Side-chain swaps in a minibinder for Suppressor of Hairless

The target is the IPT/TIG domain of Drosophila melanogaster Suppressor of Hairless.

Target sequence: PIVNSLNLNGGGDVAMLELSGDNFTPHLQVWFGDVEAETMYRCTETLLCVVPEISQFRGEWLWVRQPTQVPISLVRNDGIIYATGLTFTYT

Starting binder: GPPRLPPVEVDVTFRRRGDRYLIVAERPSGRRVEATLPASASWHEINRAFLRAHHRLRARFPVERNAPSTIRVIVIN

Computed backbone of the complex, before any changes:
Amino acid sequence: PIVNSLNLNGGGDVAMLELSGDNFTPHLQVWFGDVEAETMYRCTETLLCVVPEISQFRGEWLWVRQPTQVPISLVRNDGIIYATGLTFTYT
Amino acid sequence: GPPRLPPVEVDVTFRRRGDRYLIVAERPSGRRVEATLPASASWHEINRAFLRAHHRLRARFPVERNAPSTIRVIVIN
Repeated sequence: PIVNSLNLNGGGDVAMLELSGDNFTPHLQVWFGDVEAETMYRCTETLLCVVPEISQFRGEWLWVRQPTQVPISLVRNDGIIYATGLTFTYT
Repeated sequence: GPPRLPPVEVDVTFRRRGDRYLIVAERPSGRRVEATLPASASWHEINRAFLRAHHRLRARFPVERNAPSTIRVIVIN
């Protein structure tokens, strides 16, 4: 899978992130740093996920001490991890 | 924009040592980060430790900020 872009939709009670790309499958979960996000498969080009509350980030990651940016990864249910090269910025 | 950078390959190895797993994240350059995890850990705990090792390696030994990573998981009995 490849992620080309992220689109934040925060208009409701819960912030949602849309991942646009290709070769998505229903077996992928989106991770914000080391926090797994609730992930919903739509089609081979689209995943949706719930943006985790920033309070879920804990501990040891140097990037979390400047808590506004986290890397986005896709994790397949057999343990394969795809580092997307993209980051999400908390404001 | 700038030309696309080639992916940085990372091997993450799980090796059992008695009642613990040794987790090693390593790049072809030889840069590495190690961690241990109890062998009783759930899959979610293993996955989180794996992601932490990868992200710690990237933070301690920076590459080009926009370079993607390709990650290979290796389990050694």

All structures and effects on binding are computed predictions, not measurements.

1. Phe50Val + Leu51Tyr leaves the predicted complex as poor as the starting one. Both swaps lie in the binder's first helix. Neither version settles into a reliable position on the target, so there are no contacts to interpret, and the starting design stays.

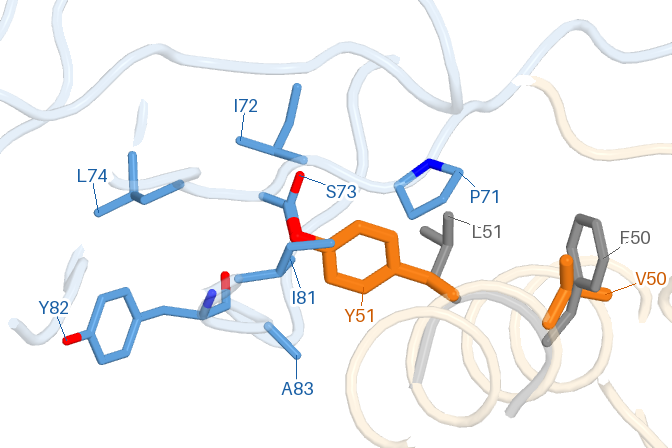
Phe50Val + Leu51Tyr near target Pro71, Ile81 and Tyr82, with the old binder overlaid on the new pose, old side chains gray, new ones orange and target residues blue. Each close-up shows one of several predicted models, with close polar atoms joined by dashes; the discussion ignores those that don't recur across predictions.

2. If Asn47Ile + Ala59Arg is tested, it should come out ahead of the starting design. The binder now docks convincingly, its helix setting Ile47 against target Trp31, Val75 and Ile81, and Arg59 against target Trp63. Isoleucine plausibly suits that hydrophobic patch better than polar asparagine, though the credit belongs to the pair. Both swaps are kept.

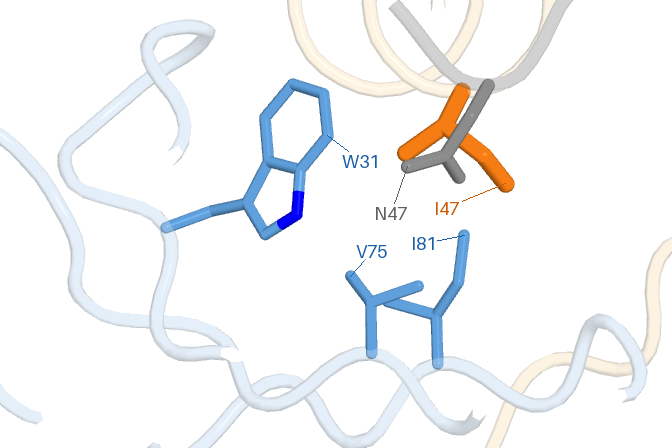
Asn47Ile beside target Trp31, Val75 and Ile81.

3. The binder is changed by Ala67Gln, with no net effect on predicted binding. This loop alanine has no steady partner, and glutamine only grazes target Ala83. The position seems too peripheral to contribute much, and alanine stays.

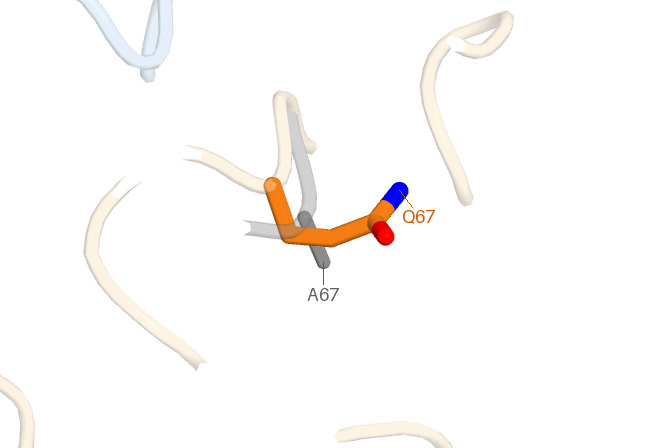
Ala67Gln, with no target residue near enough to show.

4. Arg59Glu leaves the modelled complex about as stable as before. Glutamate loses arginine's contact with target Trp63, while binder Arg56 picks up target Trp63 and Glu60, perhaps compensating. The swap is not kept.

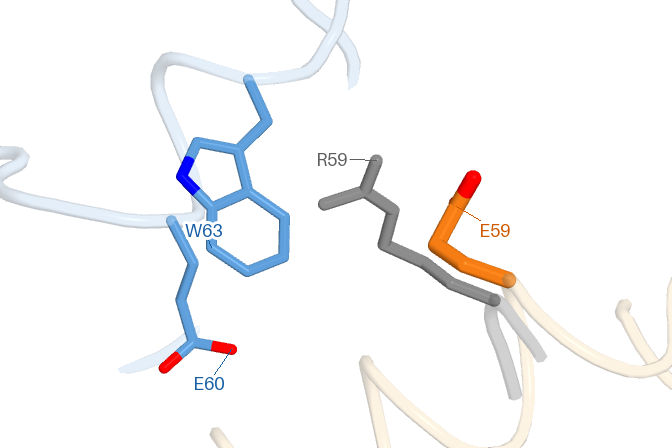
Arg59Glu beside target Glu60 and Trp63.

5. His55Gln + Thr70Ile is expected to come out level with the best design so far. On the helix, Gln55 still rests on target Trp61 and adds a hydrogen bond to the backbone of target Glu60. On the binder's fourth strand, Ile70 meets target Tyr82 as threonine does. Binder Val73 loses its backbone hydrogen bond to target Gly79, so gains and losses may cancel. Neither swap is kept.

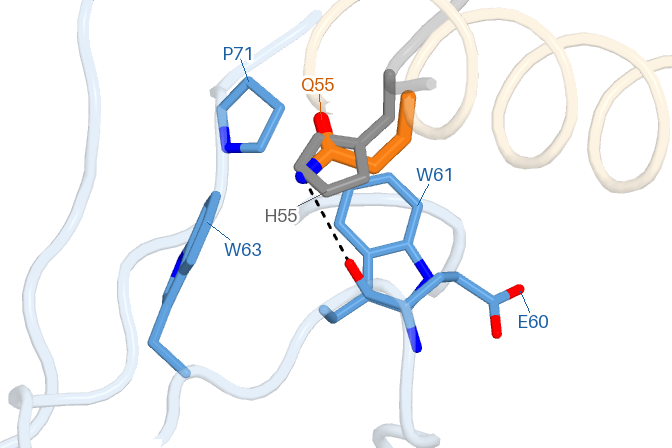
His55Gln among target Glu60, Trp61, Trp63 and Pro71.

6. His55Ile brings no net change in computed binding. Isoleucine retains target Trp61 and also reaches target Gly33 and Pro71, but the bond between binder Val73 and target Gly79 again disappears, possibly offsetting the wider packing. Histidine stays.

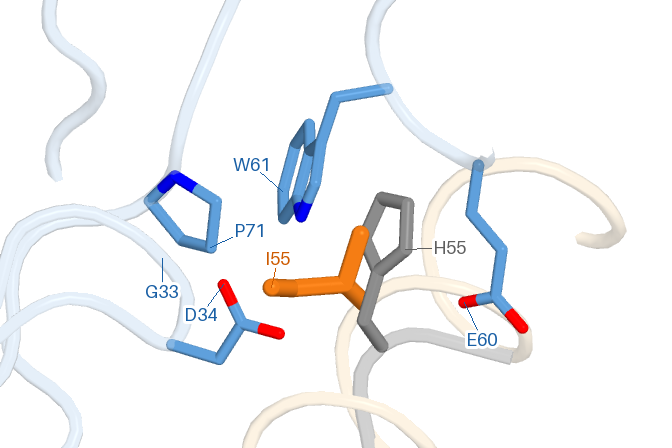
His55Ile among target Gly33, Trp61 and Pro71.

7. His55Gln alone leaves the complex's predicted stability essentially unchanged. Glutamine lies against target Trp61 and Pro71, so this site appears to accept polar and nonpolar side chains alike. Comparison with design 5 suggests that Thr70Ile also matters little. Histidine is again retained.

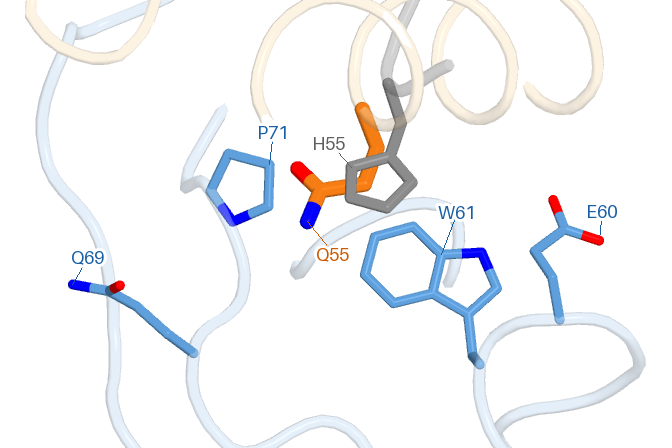
His55Gln beside target Glu60, Trp61 and Pro71.

8. Ser69Lys is predicted to finish ahead of the best design so far. This strand residue bonds to target Ala83 backbone to backbone with either side chain, so its own contacts do not explain the gain. Elsewhere, binder Arg59 trades target Trp63 for a salt bridge with target Glu60, and binder His55 gains target Gly33 and Pro71, which may help. Lysine is carried forward.

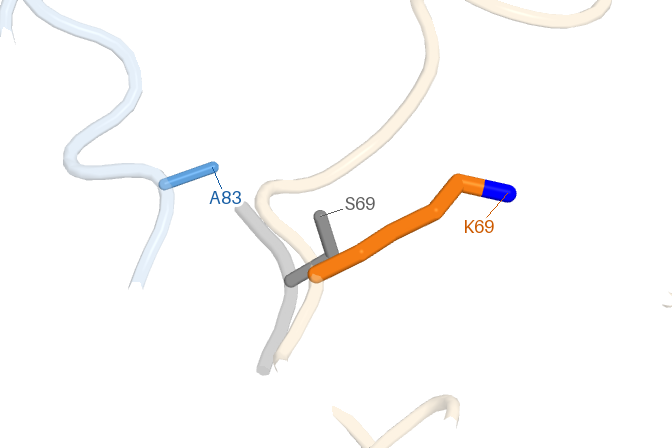
Ser69Lys beside target Ala83.

9. The binder takes Lys69Val, and modelled binding is impaired. Valine, usually comfortable in a strand, keeps the backbone bond and even packs against target Ala83. The cost may lie in the helix, where binder Arg48, Leu51 and Arg52 lose their packing against target Trp31, Ile81 and Asp34, respectively. Lysine stays.

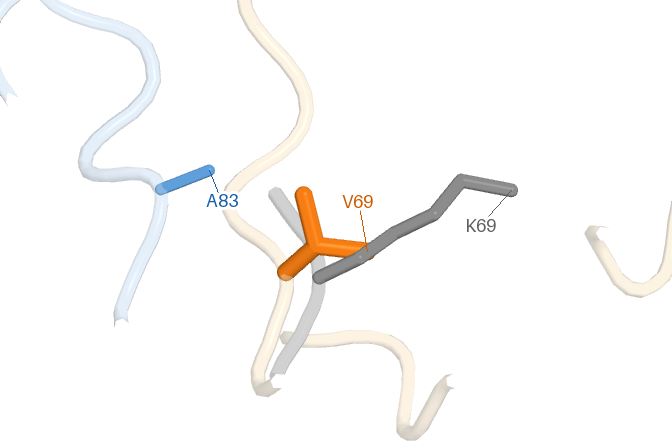
Lys69Val beside target Ala83.

10. His44Ile + Val73Thr greatly destabilizes the predicted complex, leaving no reliable docking. Beforehand, binder His44 lies against target Trp31 and hydrogen-bonds to target Glu36, while binder Val73 pairs with target Gly79 and touches target Ile81. Isoleucine's side chain cannot hydrogen-bond, and threonine brings a hydroxyl to a hydrophobic contact. Either could be responsible, and both are dropped.

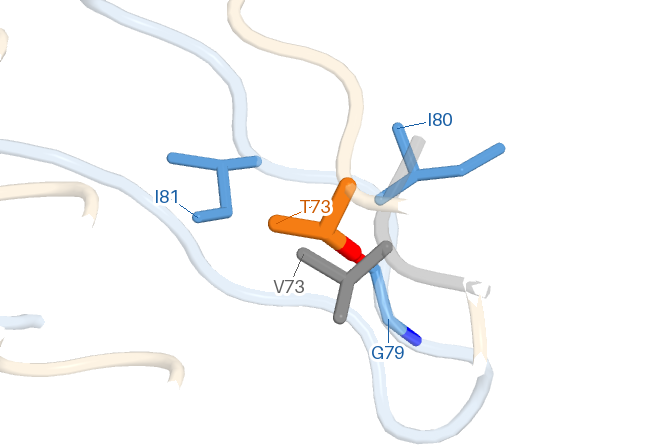
Val73Thr beside target Gly79, Ile80 and Ile81.

11. Arg65Pro + Lys69Ser is expected to outrank the best design so far. Binder Arg65 has no steady partner, and proline only brushes target Gly85. The restored Ser69 keeps its bond to target Ala83, and binder Ile71 gains packing against target Ile81. Only Pro65 separates this design from the lower-ranked design 2, so proline appears useful, perhaps by stiffening the loop before the strand. Both swaps are kept.

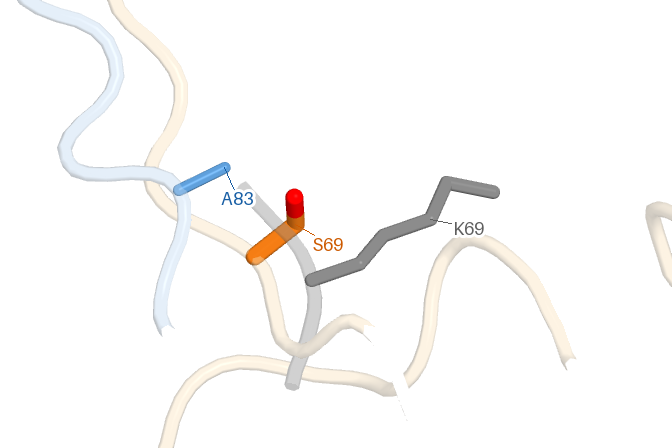
Lys69Ser beside target Ala83.

12. The binder is changed by His55Gln + Ser69Ala, and predicted binding is severely impaired. Position 55 shifts from target Glu60 and Trp61 to target Leu62 and Trp63, and binder His44 loses its hydrogen bond to target Glu36, suggesting a displaced helix. Binder Ala69 still pairs with target Ala83. Glutamine is tolerated in design 7, but the background differs, so alanine cannot be blamed alone. Neither is kept.

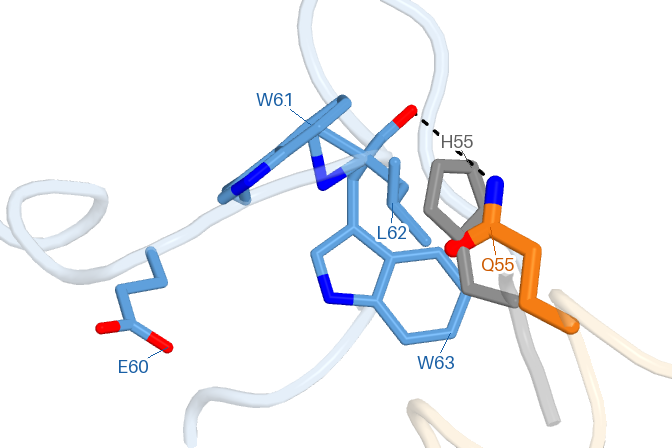
His55Gln among target Glu60, Trp61, Leu62 and Trp63.

13. Leu51His + Thr70Arg strongly destabilizes the modelled complex, and the binder's placement becomes uncertain. Before the swaps, binder Leu51 sits against target Trp31, whereas binder Thr70 only skims target Ile81 and Tyr82. A polar histidine in the hydrophobic patch is a plausible cause, although the bulky, charged arginine may contribute. Both are dropped.

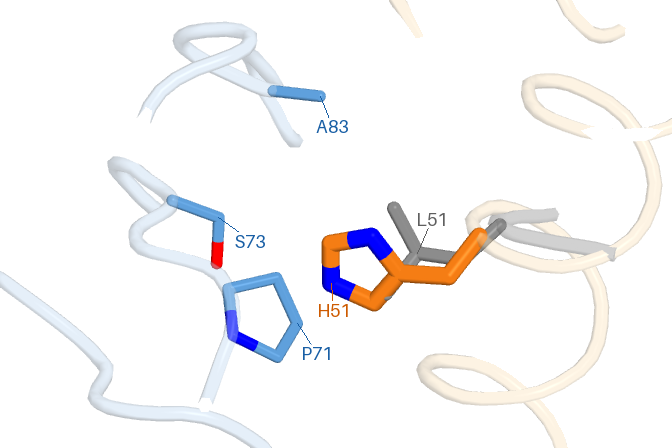
Leu51His near target Pro71, Ser73 and Ala83, with the old binder overlaid on the new pose.

14. If Phe50Ala is tested, it should come out far ahead of the best design so far. Phenylalanine presses against target Ile81, which alanine hardly reaches. Binder Ile47 and Leu51 now close onto that isoleucine, and binder Arg72 meets target Ile80. The large ring probably keeps its neighbours from seating fully. Alanine is kept.

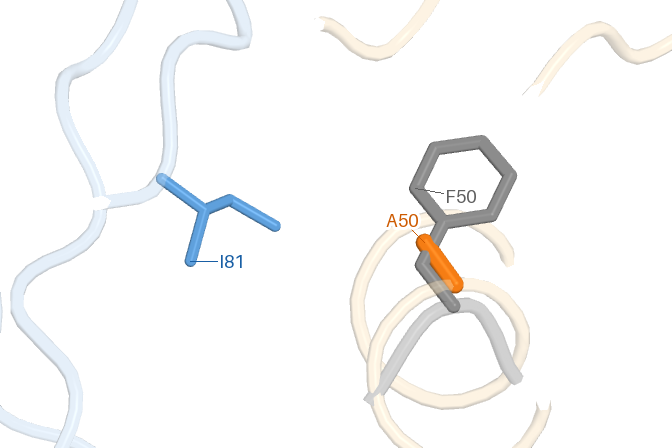
Phe50Ala beside target Ile81.

15. With His55Trp, there is no net effect on computed binding. The larger ring keeps target Trp61 and adds target Trp63, Val64 and Pro71, while binder Arg52 gains a salt bridge with target Glu60. The contacts do not explain why no benefit follows. Histidine stays.

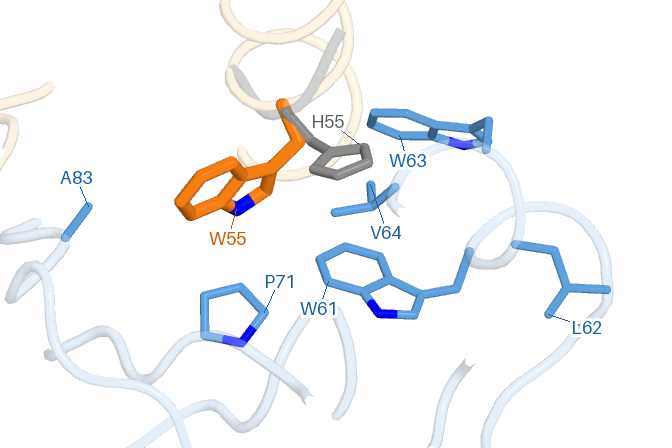
His55Trp among target Trp61, Trp63, Val64 and Pro71.

The best overall is design 14, which carries Asn47Ile + Phe50Ala + Ala59Arg + Arg65Pro and is predicted to bind far better than the start.

Final binder: GPPRLPPVEVDVTFRRRGDRYLIVAERPSGRRVEATLPASASWHEIIRAALRAHHRLRRRFPVEPNAPSTIRVIVIN

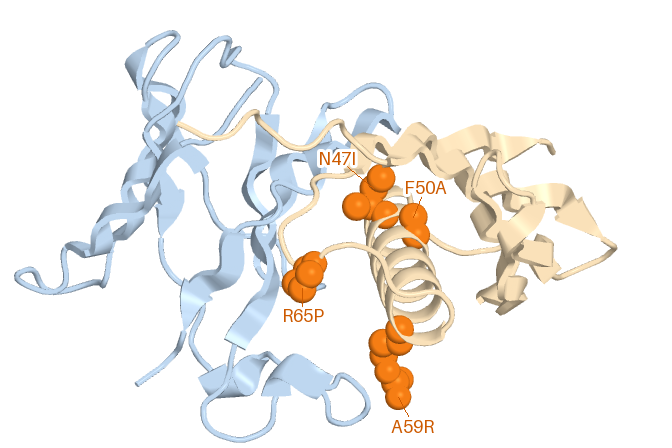
The final complex, with the target pale blue, the binder pale orange and side chains that differ from the start as orange spheres.

The predictions favor a helix and a strand meeting around the target's hydrophobic patch of Trp31, Val75 and Ile81. On the binder's helix, that means aliphatic side chains at 47 and 51, with a small alanine at 50. Polar contacts flank this core: binder His44 hydrogen-bonds to target Glu36, and binder Arg52 forms a salt bridge with target Asp34. Position 55, against target Trp61, accepts several side chains as single swaps without benefit.

Along the strand, binder residues 69, 71 and 73 pair through their backbones with target Ala83, Ile81 and Gly79. Hydrophobic side chains at 71 and 73 add packing, and proline is favored at loop position 65. The predictions argue against phenylalanine at 50, valine at 69, and the pairs His44Ile + Val73Thr, His55Gln + Ser69Ala and Leu51His + Thr70Arg.